Reading a small binder against a fungal methyltransferase

A tyrosine on one of the target's loops offers a binder two things to hold: a broad aromatic ring and a stretch of polar backbone. The target is nicotinamide N-methyltransferase from Agaricomycetes, or possibly one domain of it, and the binder is a helical minibinder of 74 residues. Every structure and outcome here is computed, and none is confirmed by experiment.

Target: MDSDDVLGDVSRLYNDTIDLDADNEIQYGPLVLTVAPKEGKANTLLADHLFSPSLLLAERIERGLVPLAGKTVVELGAGCALPSLLASTLAEHPSLVVITDYPDDTILRNLTQNVARNARSAADGCTAQCVGYEWGTDPSPLLSLLPASDHAGFDAVILSDLLHFDASHDALLASLTALLSRVPSARAYVAAGRYTAPTHCARFVHIAAEAGLVLEEGTEAGEEGSTWRGAMEVRGGGLDRVQLAVRKGMCRWWVGRWAASGDV

Starting binder: MISEKEREKQKKLILEVFELMDSEFNDKVKNSDRFKKIYKNLAKDYEKIVSGKFTDKDYKRLKKIKKILEKYLQ

The predicted pose of the binder on its target:
């Protein structure tokens, strides 16, 4: 009774579900992103779609609800890196986006290709860099990318769709706290699908609070949670405005900041 | 096509399946290609539920998945 046997049985139940409308490219404004290999060797990659937490964050970023102008940003576990890449294209862009994922050759090659493909869309004043990084390890290689005056940490850290990795919560939090600048204006931007176990989300919020980082959940009330408010054209992957609104509504999000204590 | 009460029942079922997936496998398995494929298919099923496109065939498959996960993890 091992995990390969049970996952094999589950996987076979999906064998006759073919997504005939799946695209291997998604356009989001000026960005062109791949979410599946172009060769099509694995049928399951044709069923891949951009995870909804990245879409929620992208909408908020393009609307200025995640203020990144002139800031340094690091994204952990970036996947296709939609939030960071979109931010790099804005008139009110960051000065630096550091885009990271697990240091596996295949993952990094795909991420590097997405970053390179979209480099011409990045604003001239925004440096974008792709780096392999394992959570809980020495953050110095990432911190060294900051301007010398800012080696104390990044202005913003983005965590998109990571909270289901519950065994890695302590390592992820260690990286978050080591990378996030120790100033009142520094922000963590966290998003998860509503399908991520609530106990995992609650655990991460709890251990973050124990480390002095307050994660406040954003509200889903009213039109903000029920409509897509992004102005940029999104094409591919079956993503019209109705579907984008559904994908946004499938998410929870938090904004994190250092606790405002009387200690300093 | 379906009542809001039936949609909430479907949501409850898929959330139970996600709980099993999230809680019962280690992060090495969660990074595997097979786990990622299943997870993406489940996320699409969640999308079908909330948009009213989840069929009886989808529901029966999801119940089978739950039984497989529960039986194996006992």
């Amino acid at each position: 009774m091992d995990s390969d046997d049970v996952l094999g049985d589950v996987s076979r139940l999906y064998n006759d579900t073919i997504d005939l409308d799946a695209d291997n490219e998604i356009q989001y404004g000026p960005l062109v992103l791949t979410v599946a290999p172009k060769e099509g060797k694995a049928n399951t990659l044709l069923a891949d779609h951009l995870f909804s937490p990245s879409l929620l964050l992208a909408e908020r970023i393009e609307r200025g609800l995640v203020p990144l102008a002139g800031k340094t940003v690091v994204e952990l576990g970036a996947g296709c890196a939609l939030p960071s890449l979109l931010a790099s294209t804005l008139a009110e862009h960051p000065s630096l986006v550091v885009i990271t994922d697990y240091p596996d050759d295949t993952i990094l090659r795909n991420l590097t290709q997405n970053v390179a493909r979209n480099a011409r869309s990045a604003a001239d004043g925004c440096t974008a860099q792709c780096v392999g990084y394992e959570w809980g390890t020495d953050p110095s290689p990432l911190l060294s990318l900051l301007p010398a005056s800012d080696h104390a940490g990044f202005d913003a850290v983005i965590l998109s769709d990571l909270l289901h990795f519950d065994a890695s919560h302590d390592a992820l939090l260690a990286s978050l706290t080591a990378l996030l600048s120790r100033v009142p204006s520094a922000r963590a931007y966290v998003a998860a699908g509503r399908y991520t176990a609530p106990t995992h989300c609650a655990r991460f919020v709890h251990i973050a609070a124990e480390a002095g980082l307050v994660l406040e959940e954003g509200t889903e009330a009213g039109e903000e949670g029920s409509t897509w408010r992004g102005a940029m054209e999104v094409r591919g992957g079956g993503l019209d405005r109705v579907q984008l609104a559904v994908r946004k509504g499938m998410c929870r999000w938090w904004v994190g900041r250092w606790a405002a204590s009387g200690d300093v | 096509m379906i009542s809001e009460k039936e949609r909430e029942k479907q949501k409850k079922l898929i959330l139970e399946v996600f709980e099993l997936m999230d809680s019962e496998f280690n992060d090495k398995v969660k990074n595997s290609d097979r786990f990622k494929k299943i997870y993406k298919n489940l996320a699409k099923d969640y999308e079908k539920i909330v948009s009213g496109k989840f069929t009886d065939k989808d529901y029966k498959r999801l119940k089978k998945i739950k039984k497989i996960l529960e039986k194996y993890l006992q």

That tyrosine is the target's Y195, and at the start the binder's L15, F18, A43 and Y46 gather around it. Binder helices 3 and 4 also lie against the target's N-terminal helix, including L7, V10 and Y14. Each trial changes the binder and is compared with the reference, the best design so far.

Trial 1. Does S to T at position 51, in helix 3, weaken binding?

Result: No, predicted binding is about the same. Serine touches the target's V246, whereas threonine rests against Q243 and R247 and hydrogen bonds to Q243 through its backbone. The extra methyl group seems only to trade one contact for others. The reference stays.

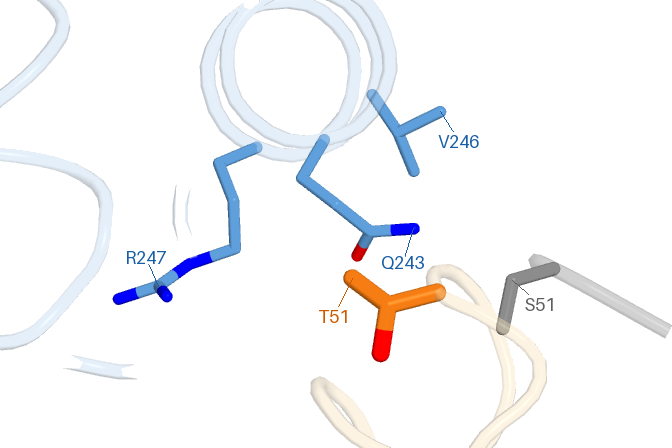
S to T at position 51 beside Q243, V246 and R247, with the old side chain gray, the new one orange and target residues blue. The close-ups each come from a single predicted structure, whose polar contacts are dashed; some don't hold up in repeat predictions, and the text doesn't count them.

Trial 2. Does S to G at position 51 favour or disfavour binding?

Result: It does neither, by prediction. Glycine gives up the target's V246 but makes the same backbone bond to Q243 as threonine, which needs no side chain. Among these small residues, the choice appears to matter little. The reference stays.

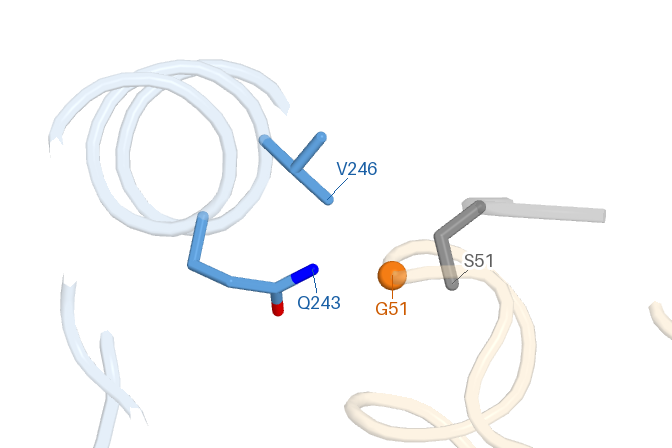
S to G at position 51, with the target's Q243 and V246.

Trial 3. How would you rate D to N at position 22, in helix 1?

Result: Most likely neutral for predicted binding. Asparagine still leans on the target's H200 but loses aspartate's hydrogen bond to the A197 backbone. Neither that bond nor the negative charge seems essential here, and aspartate stays.

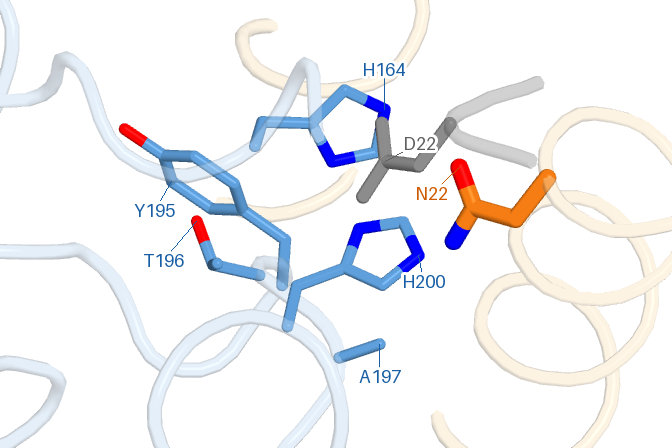
D to N at position 22, near the target's A197 and H200.

Trial 4. What is the effect of E to L at position 19, D to G at 22, K to Q at 53 and K to Y at 64?

Result: Negative, and strongly so in the prediction. Positions 19 and 53 lose faint contacts, while tyrosine at 64 touches the target's L13 as lysine does. Glycine at 22 abandons the target's A197 and H200 and may also loosen helix 1. It is a plausible culprit, but this trial cannot single it out. The set is dropped.

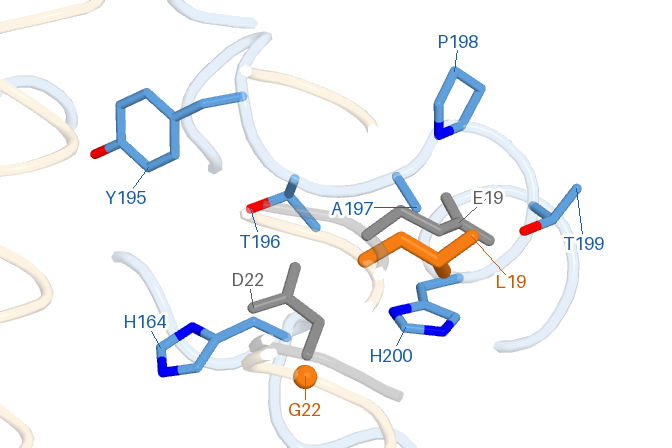
D to G at position 22 and E to L at 19, with the target's A197, T199 and H200.

Trial 5. Say we put Y to V at position 39, in helix 3: gain, loss or no real change?

Result: A large predicted loss. Tyrosine lies against the target's H164, whereas the short, branched valine touches L45 instead. The binder's neighbouring K40 also loses its salt bridge to the target's D48 and its contact with F51. Position 39 may need more reach than valine has, and tyrosine stays.

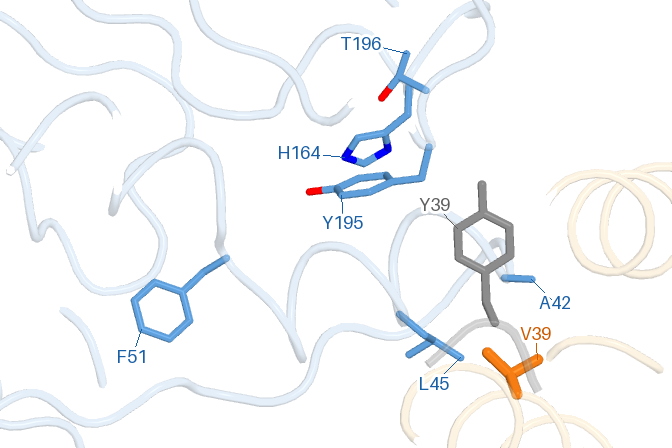
Y to V at position 39, among the target's L45, F51 and H164.

Trial 6. Would you agree that Y to K at position 39 makes a better binder?

Result: Agreed, it is predicted to bind better. Lysine leaves the target's H164, lies along L50 and Y195, and hydrogen bonds to the Y195 backbone. A long, flexible chain with a donor at its tip probably suits this loop. The binder's K40 again loses its D48 salt bridge, so that loss alone is unlikely to explain the valine outcome. The K39 design becomes the reference.

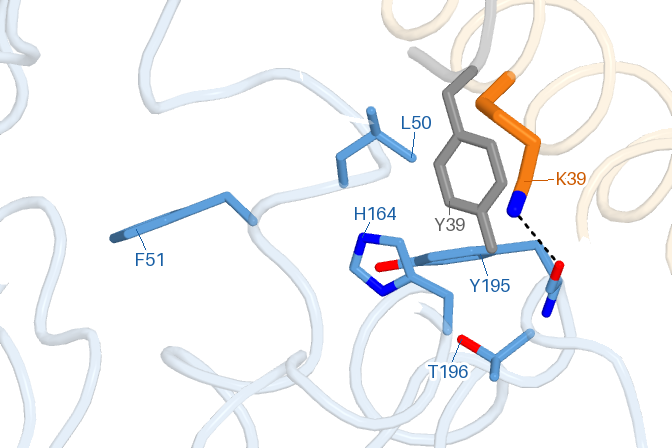
Y to K at position 39, with the target's L50, H164 and Y195.

Trial 7. Is binding weakened by R to L at position 7, K to M at 36, K to L at 40 and A to N at 43?

Result: Yes, it is predicted to be weaker. Position 7 has no lasting contact either way, and methionine at 36 swaps a like-charge encounter with the target's K38 for contact with L46. Leucine at 40 touches the target's H49 but forfeits a salt bridge to D19, while asparagine at 43 keeps Y195 and loses H49. These losses may outweigh any relief at 36. The reference stays.

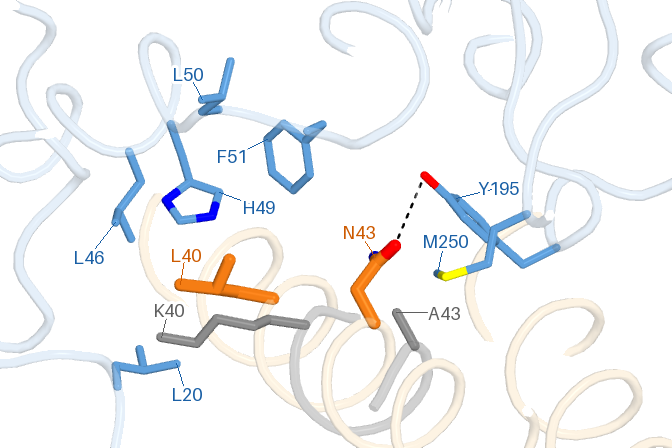
K to L at position 40 and A to N at 43, near the target's H49, L50 and Y195.

Trial 8. Do F to L at position 18, D to H at 33, F to L at 35 and K to R at 39 favour or disfavour binding?

Result: They strongly disfavour it in the model. Leucine at 18 keeps the target's Y195 but loses R194, and leucine at 35 still meets L7. Histidine at 33 gains a bond to the target's T44 backbone. Arginine at 39 exchanges the Y195 backbone bond for a bond to T196 and a salt bridge to D161. These attractive contacts do not explain the decline, though shrinking both phenylalanines might. None is kept.

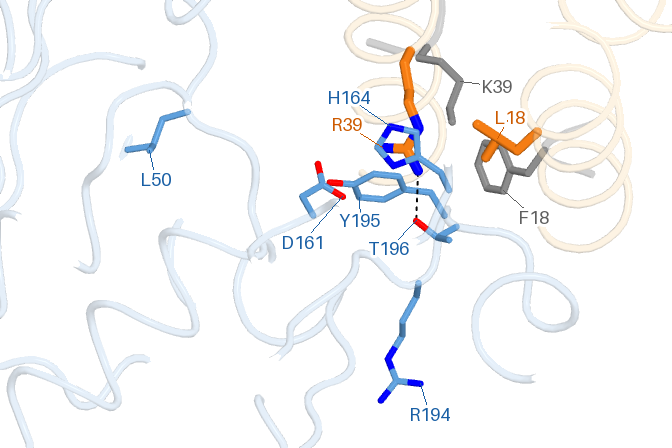
K to R at position 39 and F to L at 18, with the target's D161, R194, Y195 and T196.

Trial 9. How would you rate D to S at position 22, K to E at 30, N to W at 31 and K to D at 36?

Result: Most likely very harmful to predicted binding. The model cannot place this binder reliably, so only the old contacts can guide us. In the reference, the binder's D22 holds the target's A197 and H200, its N31 touches F165, and its K30 forms a salt bridge with D166. Glutamate at 30 could turn that attraction into repulsion, although the other changes may contribute. The reference stays.

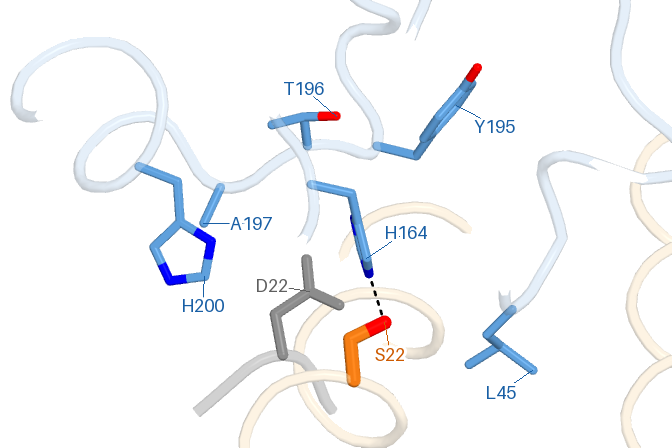
D to S at position 22, with the target's A197 and H200.

Trial 10. What, is the effect of L to I at position 15, R to M at 34, K to G at 39 and K to R at 40?

Result: Negative, by a wide predicted margin. The binder shifts, and isoleucine at 15 settles against the target's R194. Methionine at 34 keeps L7 but cannot make arginine's bond to the target's D4 backbone. Glycine at 39 loses L50 and Y195, and arginine at 40 only grazes the target's D19. Losing these polar anchors together probably costs the fit, and the set is discarded.

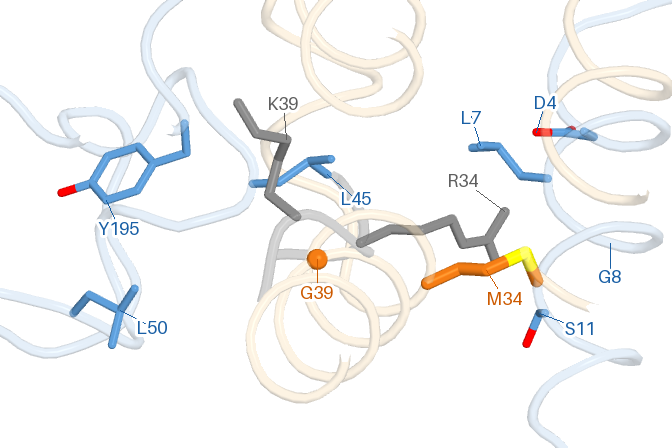
R to M at position 34 and K to G at 39, with the target's D4, L7, L50 and Y195.

Trial 11. Say we put A to F at position 43, in helix 3: gain, loss or no real change?

Result: A large loss is predicted. Alanine sits against the target's H49 and Y195, while phenylalanine touches Y195 and M250. Over in helix 1, the binder's F18 loses the target's R194 and its E19 loses hydrogen bonds to T199. The ring probably crowds a snug spot and displaces its neighbours. Alanine stays.

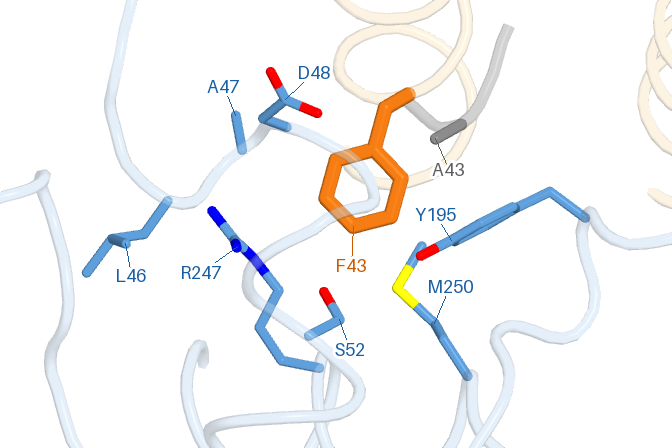
A to F at position 43, near the target's Y195 and M250.

Trial 12. Would you agree that D to K at position 33, R to Y at 34, K to F at 40 and Y to A at 46 make a better binder?

Result: Disagree; predicted binding is far worse. The binder moves, and lysine at 33 finds no lasting partner. Tyrosine at 34 spreads along the target's N-terminal helix without the D4 bond, and phenylalanine at 40 trades the D19 salt bridge for L46 and F165. Alanine at 46 touches Y195 but loses the target's R194 and M250. The added rings apparently cannot repay these losses, so the reference stays.

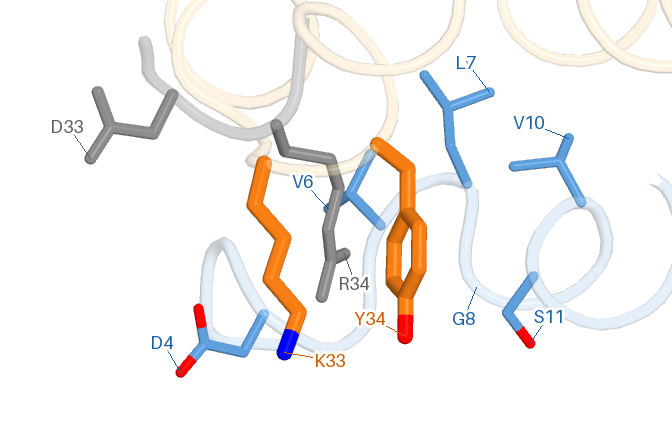
R to Y at position 34 and D to K at 33, with the old binder laid onto the new pose beside the target's D4, L7, V10 and S11.

Trial 13. Is binding weakened by N to Q at position 31, K to M at 36, K to I at 44 and S to T at 51?

Result: No, it is predicted to be stronger. The binder resettles, and glutamine at 31 leaves the target's F165 to hydrogen bond with the A167 backbone. Methionine at 36 escapes the like charge of the target's K38 and meets W135 and F165. Isoleucine at 44 adds the target's F51 to H49, and threonine at 51 engages Q243, V246 and R247.

Hydrophobic side chains plausibly suit these aromatic surfaces better than lysines do. Yet M36 also appears in an unfavourable set, and T51 alone is neutral in the starting design, so the credit belongs to the group. All four changes enter the reference.

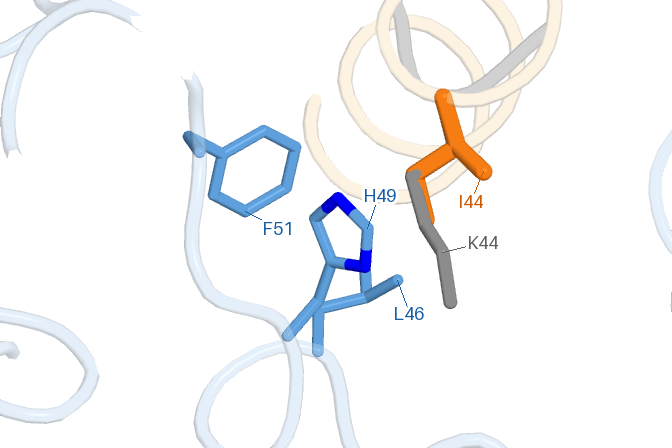
K to I at position 44, with the old binder laid onto the new pose beside the target's L46, H49 and F51.

Trial 14. Do F to H at position 25, F to Y at 35, L to K at 42 and Y to F at 46 favour or disfavour binding?

Result: They are predicted to disfavour it heavily. Histidine at 25, in a loop, bonds to the target's S3 but loses L7, while positions 35 and 46 keep their partners. Lysine at 42 reaches the target's Y195 backbone, but the binder's F18 loses its contact with Y195. Replacing hydrophobic residues with polar ones may disturb both the interface and the binder's own packing. The reference stays.

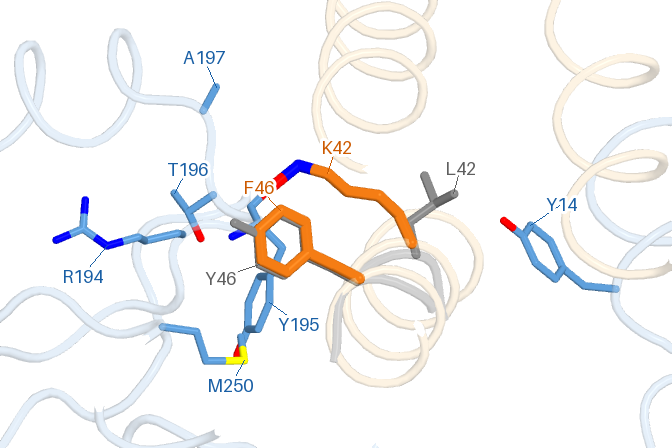
Y to F at position 46 and L to K at 42, with the target's Y14, R194, Y195 and M250.

Trial 15. How would you rate Q to V at position 31, R to Q at 34, R to V at 61 and I to W at 68?

Result: Most likely harmful, with weaker binding predicted. Valine at 31 cannot bond to the target's A167, and glutamine at 34 bonds to the G8 backbone instead of D4. In helix 4, valine at 61 loses the target's Y14 and only brushes L13, while tryptophan at 68 finds no new partners. The shorter side chains may lack the necessary reach. The set is dropped.

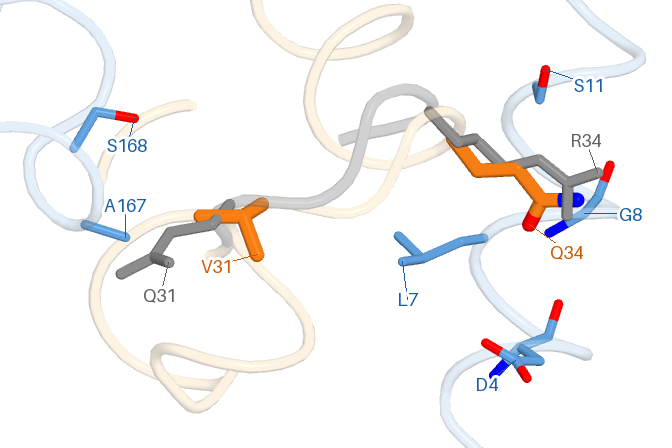
R to Q at position 34 and Q to V at 31, with the target's D4, G8 and A167.

Trial 16. What is the effect of I to H at position 38, L to W at 42, R to W at 61 and I to V at 68?

Result: Negative, and markedly so by prediction. Histidine at 38 gains a bond to the target's S11 but loses L7, and tryptophan at 42 merely grazes Y14, as leucine does. Tryptophan at 61 swaps the target's Y14 for T17, and valine at 68 loses V10. Together they probably loosen the hydrophobic hold on the target's N-terminal helix. The reference stays.

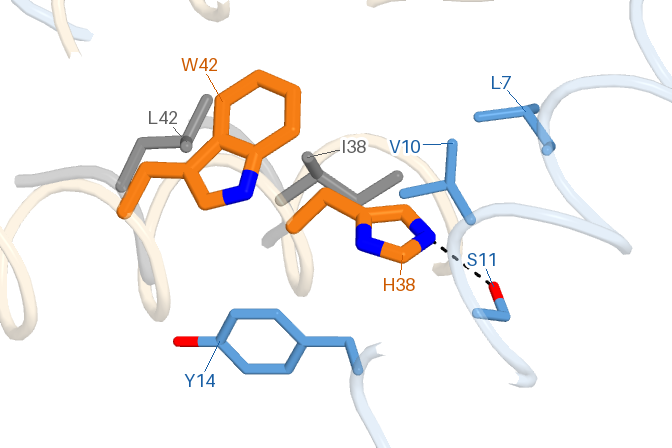
I to H at position 38 and L to W at 42, with the target's L7, V10, S11 and Y14.

The best design overall comes from trial 13 and carries Q31, M36, K39, I44 and T51. It is predicted to bind far better than the start, with a confidently modelled interface.

Final binder: MISEKEREKQKKLILEVFELMDSEFNDKVKQSDRFMKIKKNLAIDYEKIVTGKFTDKDYKRLKKIKKILEKYLQ

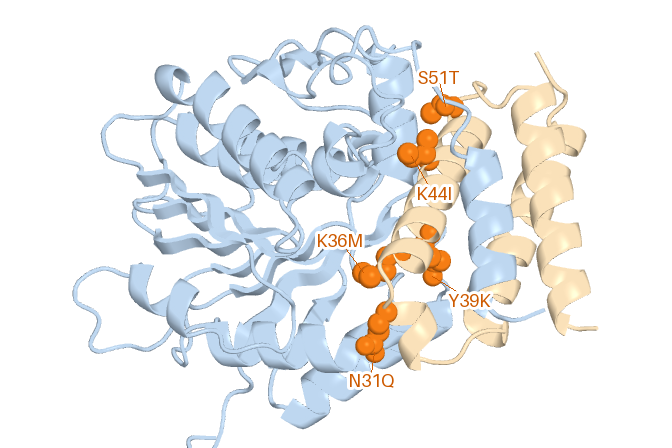
The whole final complex, with the target pale blue, the binder pale orange and side chains that differ from the start as orange spheres.

So what does this target want? The predictions favour a binder whose helix 3 carries most of the interface. Single changes give the firmest lessons: alanine rather than a bulky ring at 43, and lysine rather than tyrosine or valine at 39. That lysine finally bonds to the target's H164 backbone, so its reach may matter more than any one partner. Positions 22 and 51 tolerate the modest changes tried singly.

Grouped changes suggest the rest, less certainly. The predictions favour aromatic binder residues at 18 and 46 beside the target's Y195, and hydrophobic ones at 25, 35, 38 and 68 along its L7 and V10. They favour M36 and I44 against the target's aromatic side chains, and long polar residues at binder positions 30, 31, 34 and 61, facing D166, A167, D4 and Y14 respectively. By the same predictions, avoid crowding position 43, shortening 39, reversing the charge at 30, or giving up hydrophobic contact with the target's L7 for a hydrogen bond.